# Designing a minibinder against bacterial thymidylate kinase

The target is bacterial thymidylate kinase: MLAGKFIVFEGIDGAGKTTQMELLAGFFKRKGMPVLCTREPGGTRIGGRLRNLLLDPACHDINHRTEAILYAADRAQHVYEIIRPALDRGITVLCDRFVYSTLAYQGWGRGMDMALLLQLNELATGGLLPDAVVLLDIAVPEGMRRVMGQRSPDRLEGEKHVFFRRVREGYLDQAARRPDIFQVIRGDGTVEEVHRKIIEALGEL

The starting minibinder is: MKEKAKKKFKKVMDELFGEFGLTDEELDKIFDKAYEKFKELIDGEPLDKYIHAFVLFALAVAFEYLEKNKGY

Here is the predicted structure of the unmutated complex.
């Protein structure tokens, strides 16, 4: 049995990752492919408990280094419990956020030491790489408008416009360094136009 | 399993945070605290299913120790 494909969705909040991931899952299912949709943080039972620690506004005094390590712990369980077993069974995995979120948010956004973050990601994943990363890229003002219109802030998403600009720059830098796995898709078209662009980009898999 | 996890924790601590100079007694204390907290997270399930997540969780506990007791 050949291993399943591992496809990661990345982008700032408001970029449309959930909608596009569901549409792509539907497309693959109509083609008879077994598909698993998952996310980070919180993709496992224990990961859900870790996610609650990270996203609880009442826990806003967590040190940034501790936060990054807890994200890595969640990722470790998710990789070993959900992602690798599914891939080994030939199931295609669509994952909302992965190691690239840590580099974008904690690295570029918060200015944390990139060498540490890379070591944490390596410990968490054991070197697992996706077959493709779909980066949904939208303008920061548009992303902030989508988020602000829908919700109370959590600690990660309550940061200033400058923070989200750094995060977007971090994603684009990662894409430039790994054009072999990153597919940069502008998220400013209609839902259907973006979906078609994603399918076209992944057709090379 | 507990001893295997402790060895892995100490190895990772040395590789990432060896410059902070934690003693074996301090590492044992940190490990024990992390182990008890993590057992609650996994509702008594065997640790071997969670060893990678546990080691990373123990690093978070270690950093809290450093911040509280060493000023980092």
């Amino acid at each position: 049995m050949l291993a399943g494909k591992f496809i990661v969705f990345e982008g700032i909040d408001g970029a449309g990752k959930t909608t596009q991931m569901e549409l792509l899952a539907g497309f693959f299912k109509r083609k008879g492919m077994p598909v698993l949709c998952t996310r980070e943080p919180g993709g496992t039972r224990i990961g859900g408990r870790l996610r609650n620690l990270l996203l609880d506004p009442a826990c806003h005094d967590i040190n940034h280094r501790t936060e990054a390590i807890l994200y890595a712990a969640d990722r470790a369980q998710h990789v070993y419990e959900i992602i690798r077993p599914a891939l080994d069974r030939g199931i295609t995995v669509l994952c909302d956020r992965f190691v690239y979120s840590t580099l974008a948010y904690q690295g570029w956004g918060r200015g944390m030491d990139m060498a540490l973050l890379l070591q944490l990601n390596e410990l968490a994943t054991g070197g697992l790489l996706p077959d493709a990363v779909v980066l949904l890229d939208i303008a920061v003002p548009e992303g902030m408008r989508r988020v602000m219109g829908q919700r109370s802030p959590d600690r990660l998403e309550g940061e200033k416009h400058v923070f989200f600009r750094r995060v977007r720059e971090g994603y684009l830098d990662q894409a430039a360094r790994r054009p072999d796995i990153f597919q940069v898709i502008r998220g400013d078209g209609t839902v259907e136009e973006v979906h078609r662009k994603i399918i076209e980009a992944l057709g090379e898999l | 399993m507990k001893e295997k996890a402790k060895k892995k924790f100490k190895k990772v601590m040395d590789e990432l945070f060896g410059e902070f100079g934690l003693t074996d007694e301090e590492l044992d204390k940190i490990f024990d605290k992390a182990y008890e907290k993590f057992k609650e997270l996994i509702d008594g399930e065997p640790l071997d299913k969670y060893i990678h997540a546990f080691v990373l969780f123990a690093l978070a506990v270690a950093f809290e120790y450093l911040e509280k007791n060493k000023g980092y």

All structures and effects described here are computed predictions, and none has been confirmed by experiment.

## Binder helices 2 and 3

Step 1 makes the change F38→V in helix 2 of the starting design, which serves as the baseline. The phenylalanine rests against target I46. Predicted affinity is far lower, and the change is dropped. The binder can no longer be placed reliably on the target, perhaps because valine is too short to cover I46 as the ring does.

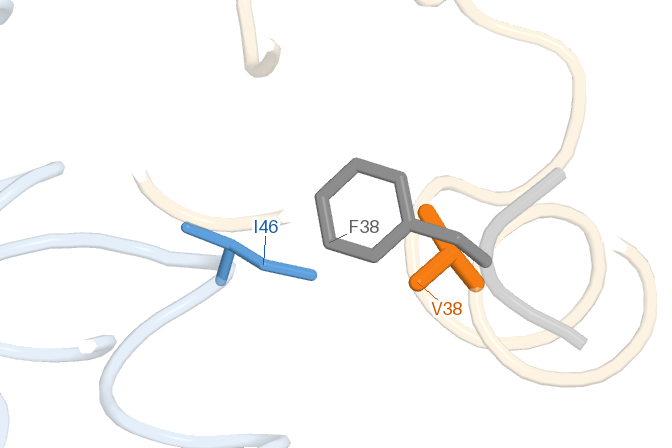
F38→V beside target I46, with the old side chain in gray, the new one in orange and the target in blue. Dashes in these pictures mark polar contacts in a single prediction; the description keeps to bonds found in a majority of the models.

Step 2 tries A60→R in helix 3, where alanine lies against target I69 and L70. The variant comes out far behind in the prediction, with no dependable bound arrangement. A long, charged side chain probably cannot fit where a methyl group meets these hydrophobic residues.

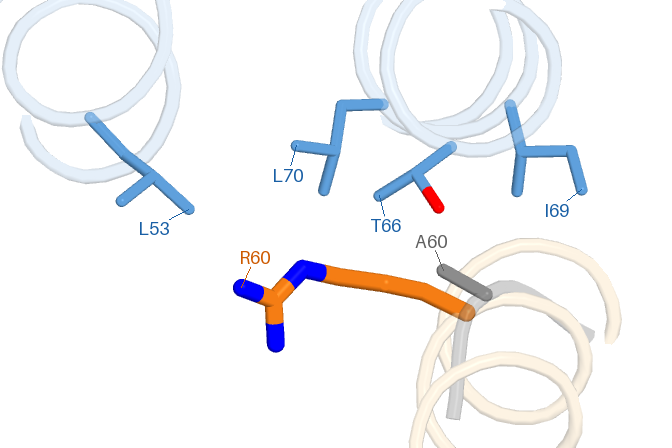
A60→R with target L53, T66, I69 and L70.

In step 3, F57→L replaces a helix 3 ring that contacts target L50 and L70. This is expected to hurt badly. The modelled complex becomes uncertain, which suggests that hydrophobic character alone is insufficient here and that the reach or flat face of a ring matters.

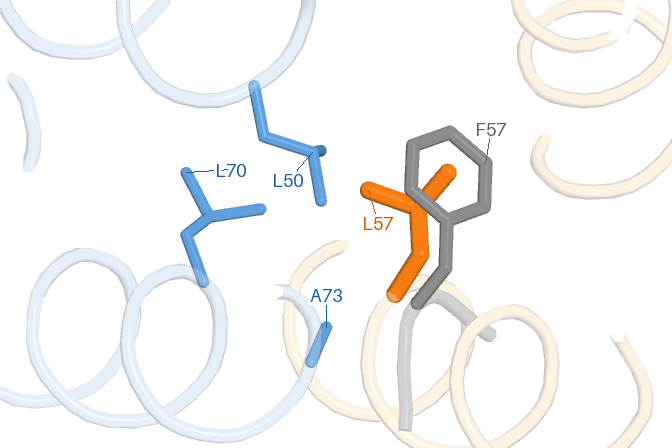
F57→L with target L50, L70 and A73.

Binder H52 leans on target Y80, and step 4 tests H52→F. Predicted affinity hardly moves, so histidine stays. The phenylalanine gives up the Y80 contact and only grazes target A76, implying that this position contributes modestly.

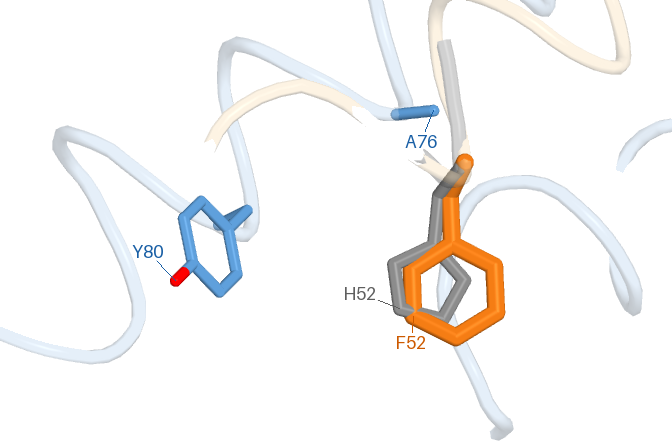
H52→F near target A76 and Y80.

Step 5 introduces L56→I, where leucine nestles among target A72, A73, L123 and A124. The prediction is about level with the baseline, which is retained. Isoleucine meets the same residues, although binder A60 loses touch with target L70. This nonpolar patch seems to accept either branching pattern.

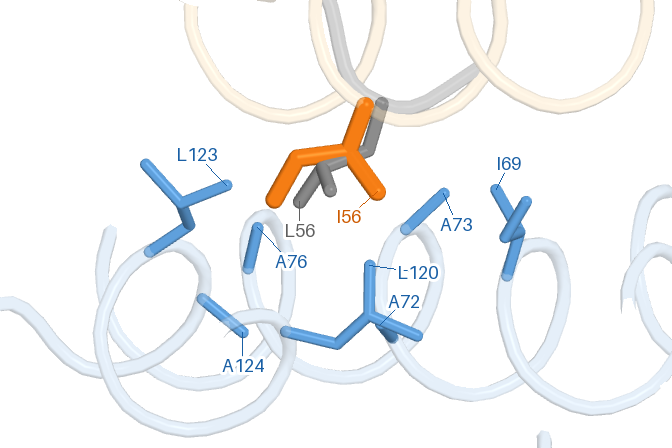
L56→I among target residues including A72, A73, L123 and A124.

Step 6 makes L41→I in helix 2. The leucine touches target I46 and R49 and has a backbone hydrogen bond to R49. The change is expected to make little difference and is not kept. Isoleucine adds contacts with target L50 and L53 and a backbone hydrogen bond to target R45, while binder E67 loses its hydrogen bond to target N63. The gains and the loss may offset each other.

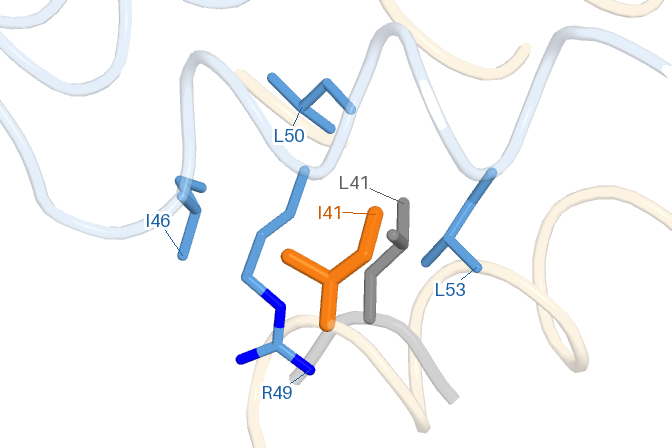
L41→I with target I46, R49, L50 and L53.

In step 7, Y50→L alters a helix 3 tyrosine that sits against target I46 and Q77. Predicted affinity is lower, so tyrosine remains. The new contacts are too uncertain to read, but tyrosine, a ring with a polar tip, plausibly suits this mixed surface better than leucine does.

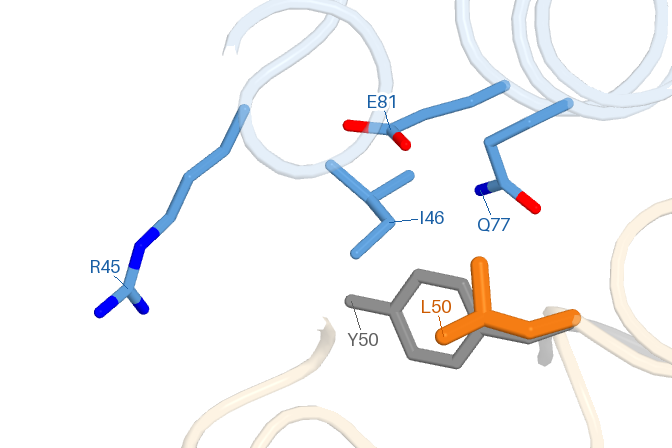
Y50→L with target R45, I46, Q77 and E81.

Step 8 tries A53→H one helical turn along, where alanine also meets target Q77. The design falls far behind in the prediction and has no trustworthy docked position. The helices probably approach too closely here to admit an imidazole ring.

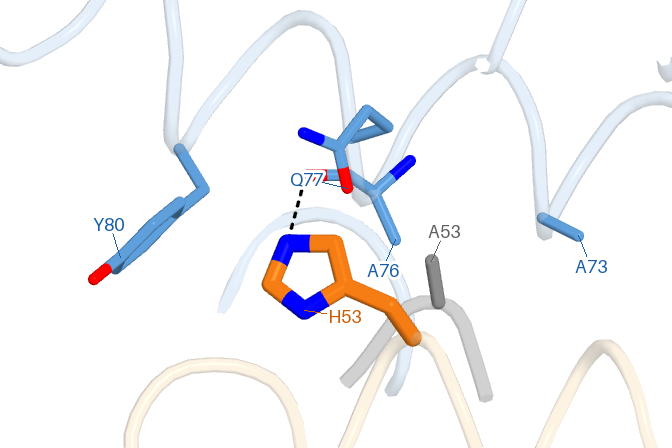
A53→H with target A73, A76, Q77 and Y80.

Binder L59 only brushes target I69, and step 9 tests L59→W. The change is expected to hurt and is discarded. The binder's placement becomes doubtful, possibly because the indole crowds its neighbours. A light contact need not mean there is room to fill.

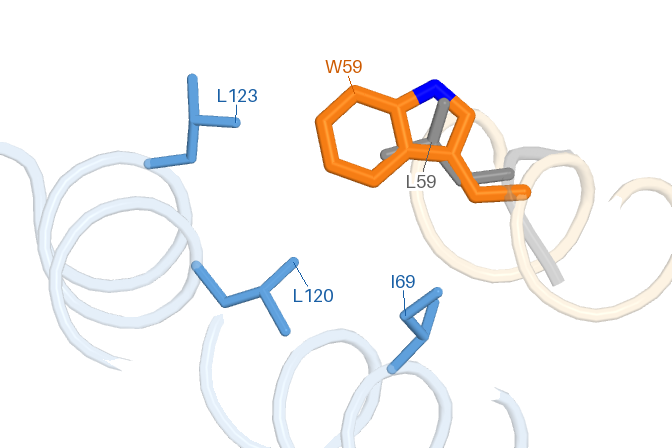
L59→W near target I69, L120 and L123.

## Around target L123 and L50

Step 10 makes V12→A in binder helix 1, where valine presses on target L123. Predicted affinity is far higher, and this design becomes the baseline. Alanine hardly reaches L123, so the direct contacts do not explain the gain.

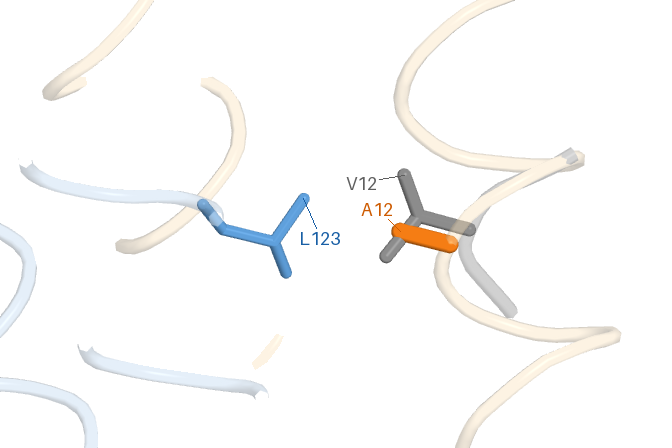
V12→A beside target L123.

In this baseline, binder L41 lies against target I46, R49, L50 and L53. Step 11 tries L41→W, which comes out behind in the prediction and is dropped. Tryptophan keeps R49 and L50 and forms a backbone hydrogen bond to target R45, but loses I46 and L53. The rigid indole probably follows this surface less well than a medium-sized aliphatic chain.

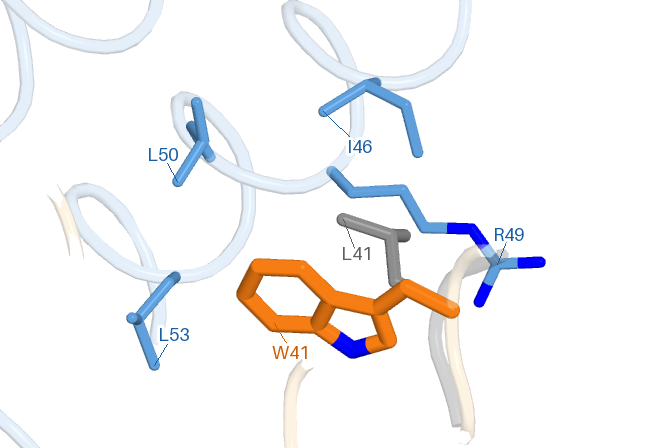
L41→W with target I46, R49, L50 and L53.

Step 12 introduces F57→Y, at a ring that now touches target L50, L53, L54 and L70. The change is expected to help and joins A12 in the baseline. Tyrosine stays against L50, L53 and L54, though not L70 in this model. Together with the leucine variant, this suggests a preference for an aromatic ring. No hydrogen bond to the target appears, leaving the benefit of the hydroxyl unexplained.

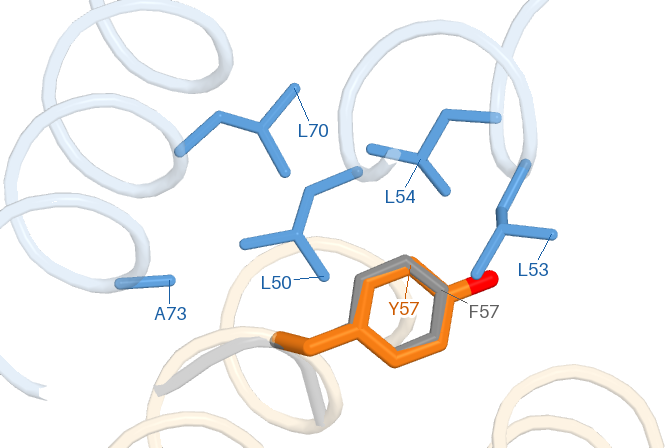
F57→Y with target L50, L53, L54, L70 and A73.

## Around target N63 and Q119

Step 13 makes F63→W in helix 3, where phenylalanine contacts target N63, R65 and T66. The variant comes out ahead in the prediction and becomes the baseline. Tryptophan remains against R65 and T66 and forms a hydrogen bond to N63, while binder L16 gains contact with target L120. Unlike phenylalanine, tryptophan has an NH donor, which likely suits this polar patch.

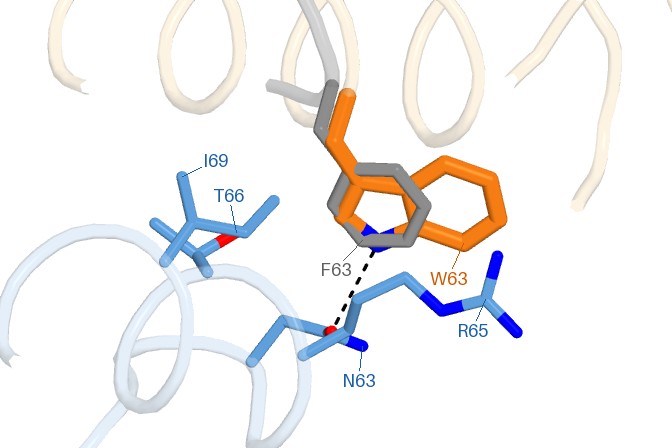
F63→W with target N63, R65, T66 and I69.

Binder L16 in helix 1 now rests on target L116, Q119, L120 and L123. Step 14 tests L16→D, and predicted affinity is lower, so leucine is kept. Aspartate only skims Q119 and L123. Elsewhere, binder L41 loses its backbone hydrogen bond to target R49, and binder Y57 regains a contact with target L53 that the baseline lacks. Placing a charge beside the target's leucines is a likely cost.

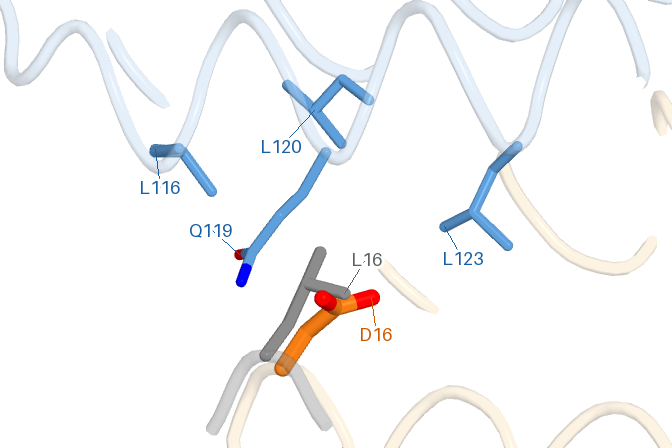
L16→D with target L116, Q119, L120 and L123.

Step 15 tries L16→V, replacing the same leucine on the same target patch. The prediction is essentially unchanged, and the baseline stands. Valine makes only faint contact with target L116, Q119 and L123, and binder E15 gains a backbone hydrogen bond to Q119. Since valine also loosens the packing, aspartate's penalty probably owes more to charge than to size.

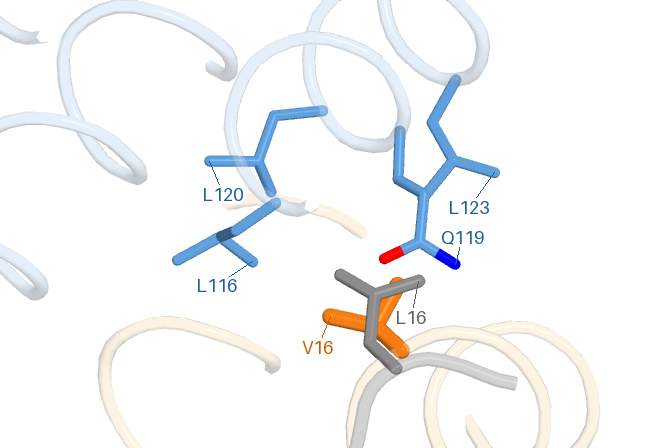
L16→V with target L116, Q119, L120 and L123.

In step 16, W63→Q replaces the indole that bonds to target N63 and lies on R65 and T66. This is expected neither to help nor to hurt appreciably, so tryptophan stays. Glutamine hydrogen-bonds to target R65 and touches R65, T66 and I69, while binder F17 loses contact with I69. Hydrogen bonding, which glutamine and tryptophan share, may matter more here than a ring.

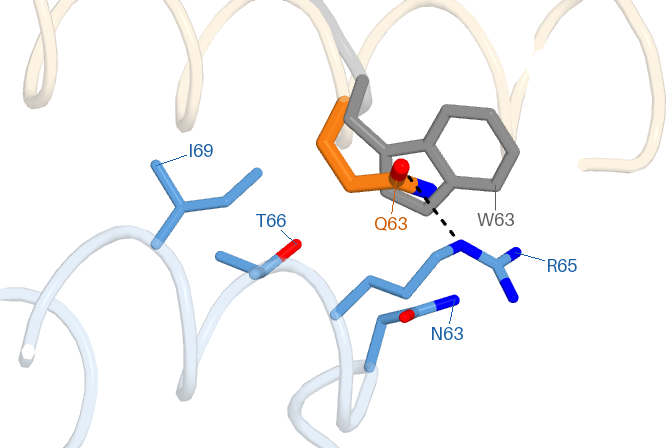
W63→Q with target N63, R65, T66 and I69.

## Binder helices 2 and 1

Step 17 makes L41→M, where leucine meets target I46, R49 and L50 and has a backbone hydrogen bond to R49. Predicted affinity is about the same, and the change is not adopted. Methionine reproduces all these interactions, consistent with a site that accepts various nonpolar side chains of about leucine's size.

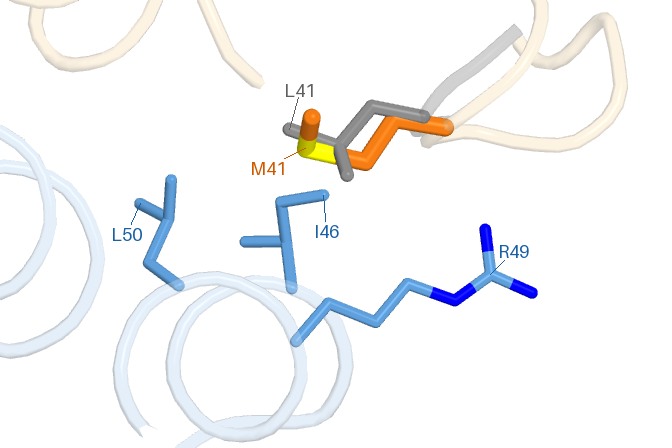
L41→M with target I46, R49 and L50.

Step 18 tests A12→V, restoring the starting residue where alanine lightly touches target L123. The two designs come out roughly even in the prediction, so alanine remains. Valine again presses on L123, binder L59 gains contact with target I69, and binder L16 loses target L120. Alanine's large earlier advantage does not recur, so it may depend on the residues at binder positions 57 and 63, or partly reflect variation between predictions.

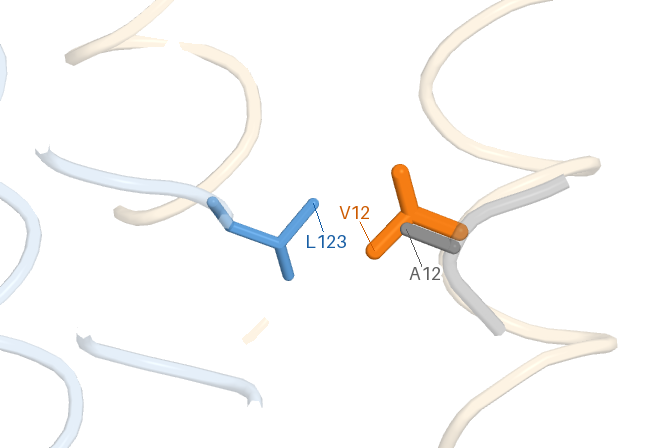
A12→V beside target L123.

## The whole interface

The best design carries V12→A, F57→Y and F63→W. It comes out far ahead of the start in the prediction, and its interface is modelled with confidence.

Its sequence is: MKEKAKKKFKKAMDELFGEFGLTDEELDKIFDKAYEKFKELIDGEPLDKYIHAFVLYALAVAWEYLEKNKGY

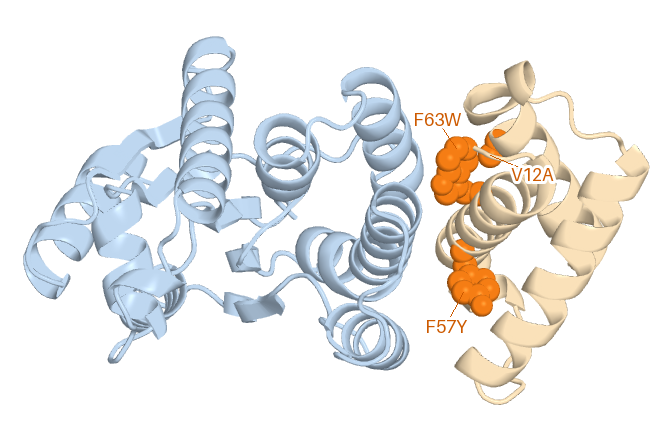
The final complex, with the target in pale blue, the binder in pale orange and side chains that differ from the start as orange spheres.

The predictions favor a binder whose helix 3 fits closely against a largely nonpolar target surface. Binder positions 53 and 60 do best small, facing target Q77 and the I69 and L70 pair respectively, while position 56 takes leucine or isoleucine. Aromatic rings are favored at binder positions 38 and 50, both on target I46, and at 57, where tyrosine leads. Its exact partners vary between models, and in the final complex it rests on target L70.

Around this core, the predictions favor a medium-sized nonpolar side chain at binder position 41, a nonpolar one at 16, and a hydrogen-bonding one such as tryptophan or glutamine at 63. Position 52 tolerates histidine or phenylalanine, and position 12 accepts alanine or valine once Y57 and W63 are present. Binder D43 forms modelled salt bridges with target R45 and R49, as does binder E45 with R45, though no step tests their value.

The changes to avoid, by these predictions, are trading the rings at binder positions 38, 50 and 57 for smaller aliphatic chains, putting large polar residues at 53 or 60, placing tryptophan at 41 or 59, and bringing a negative charge to 16.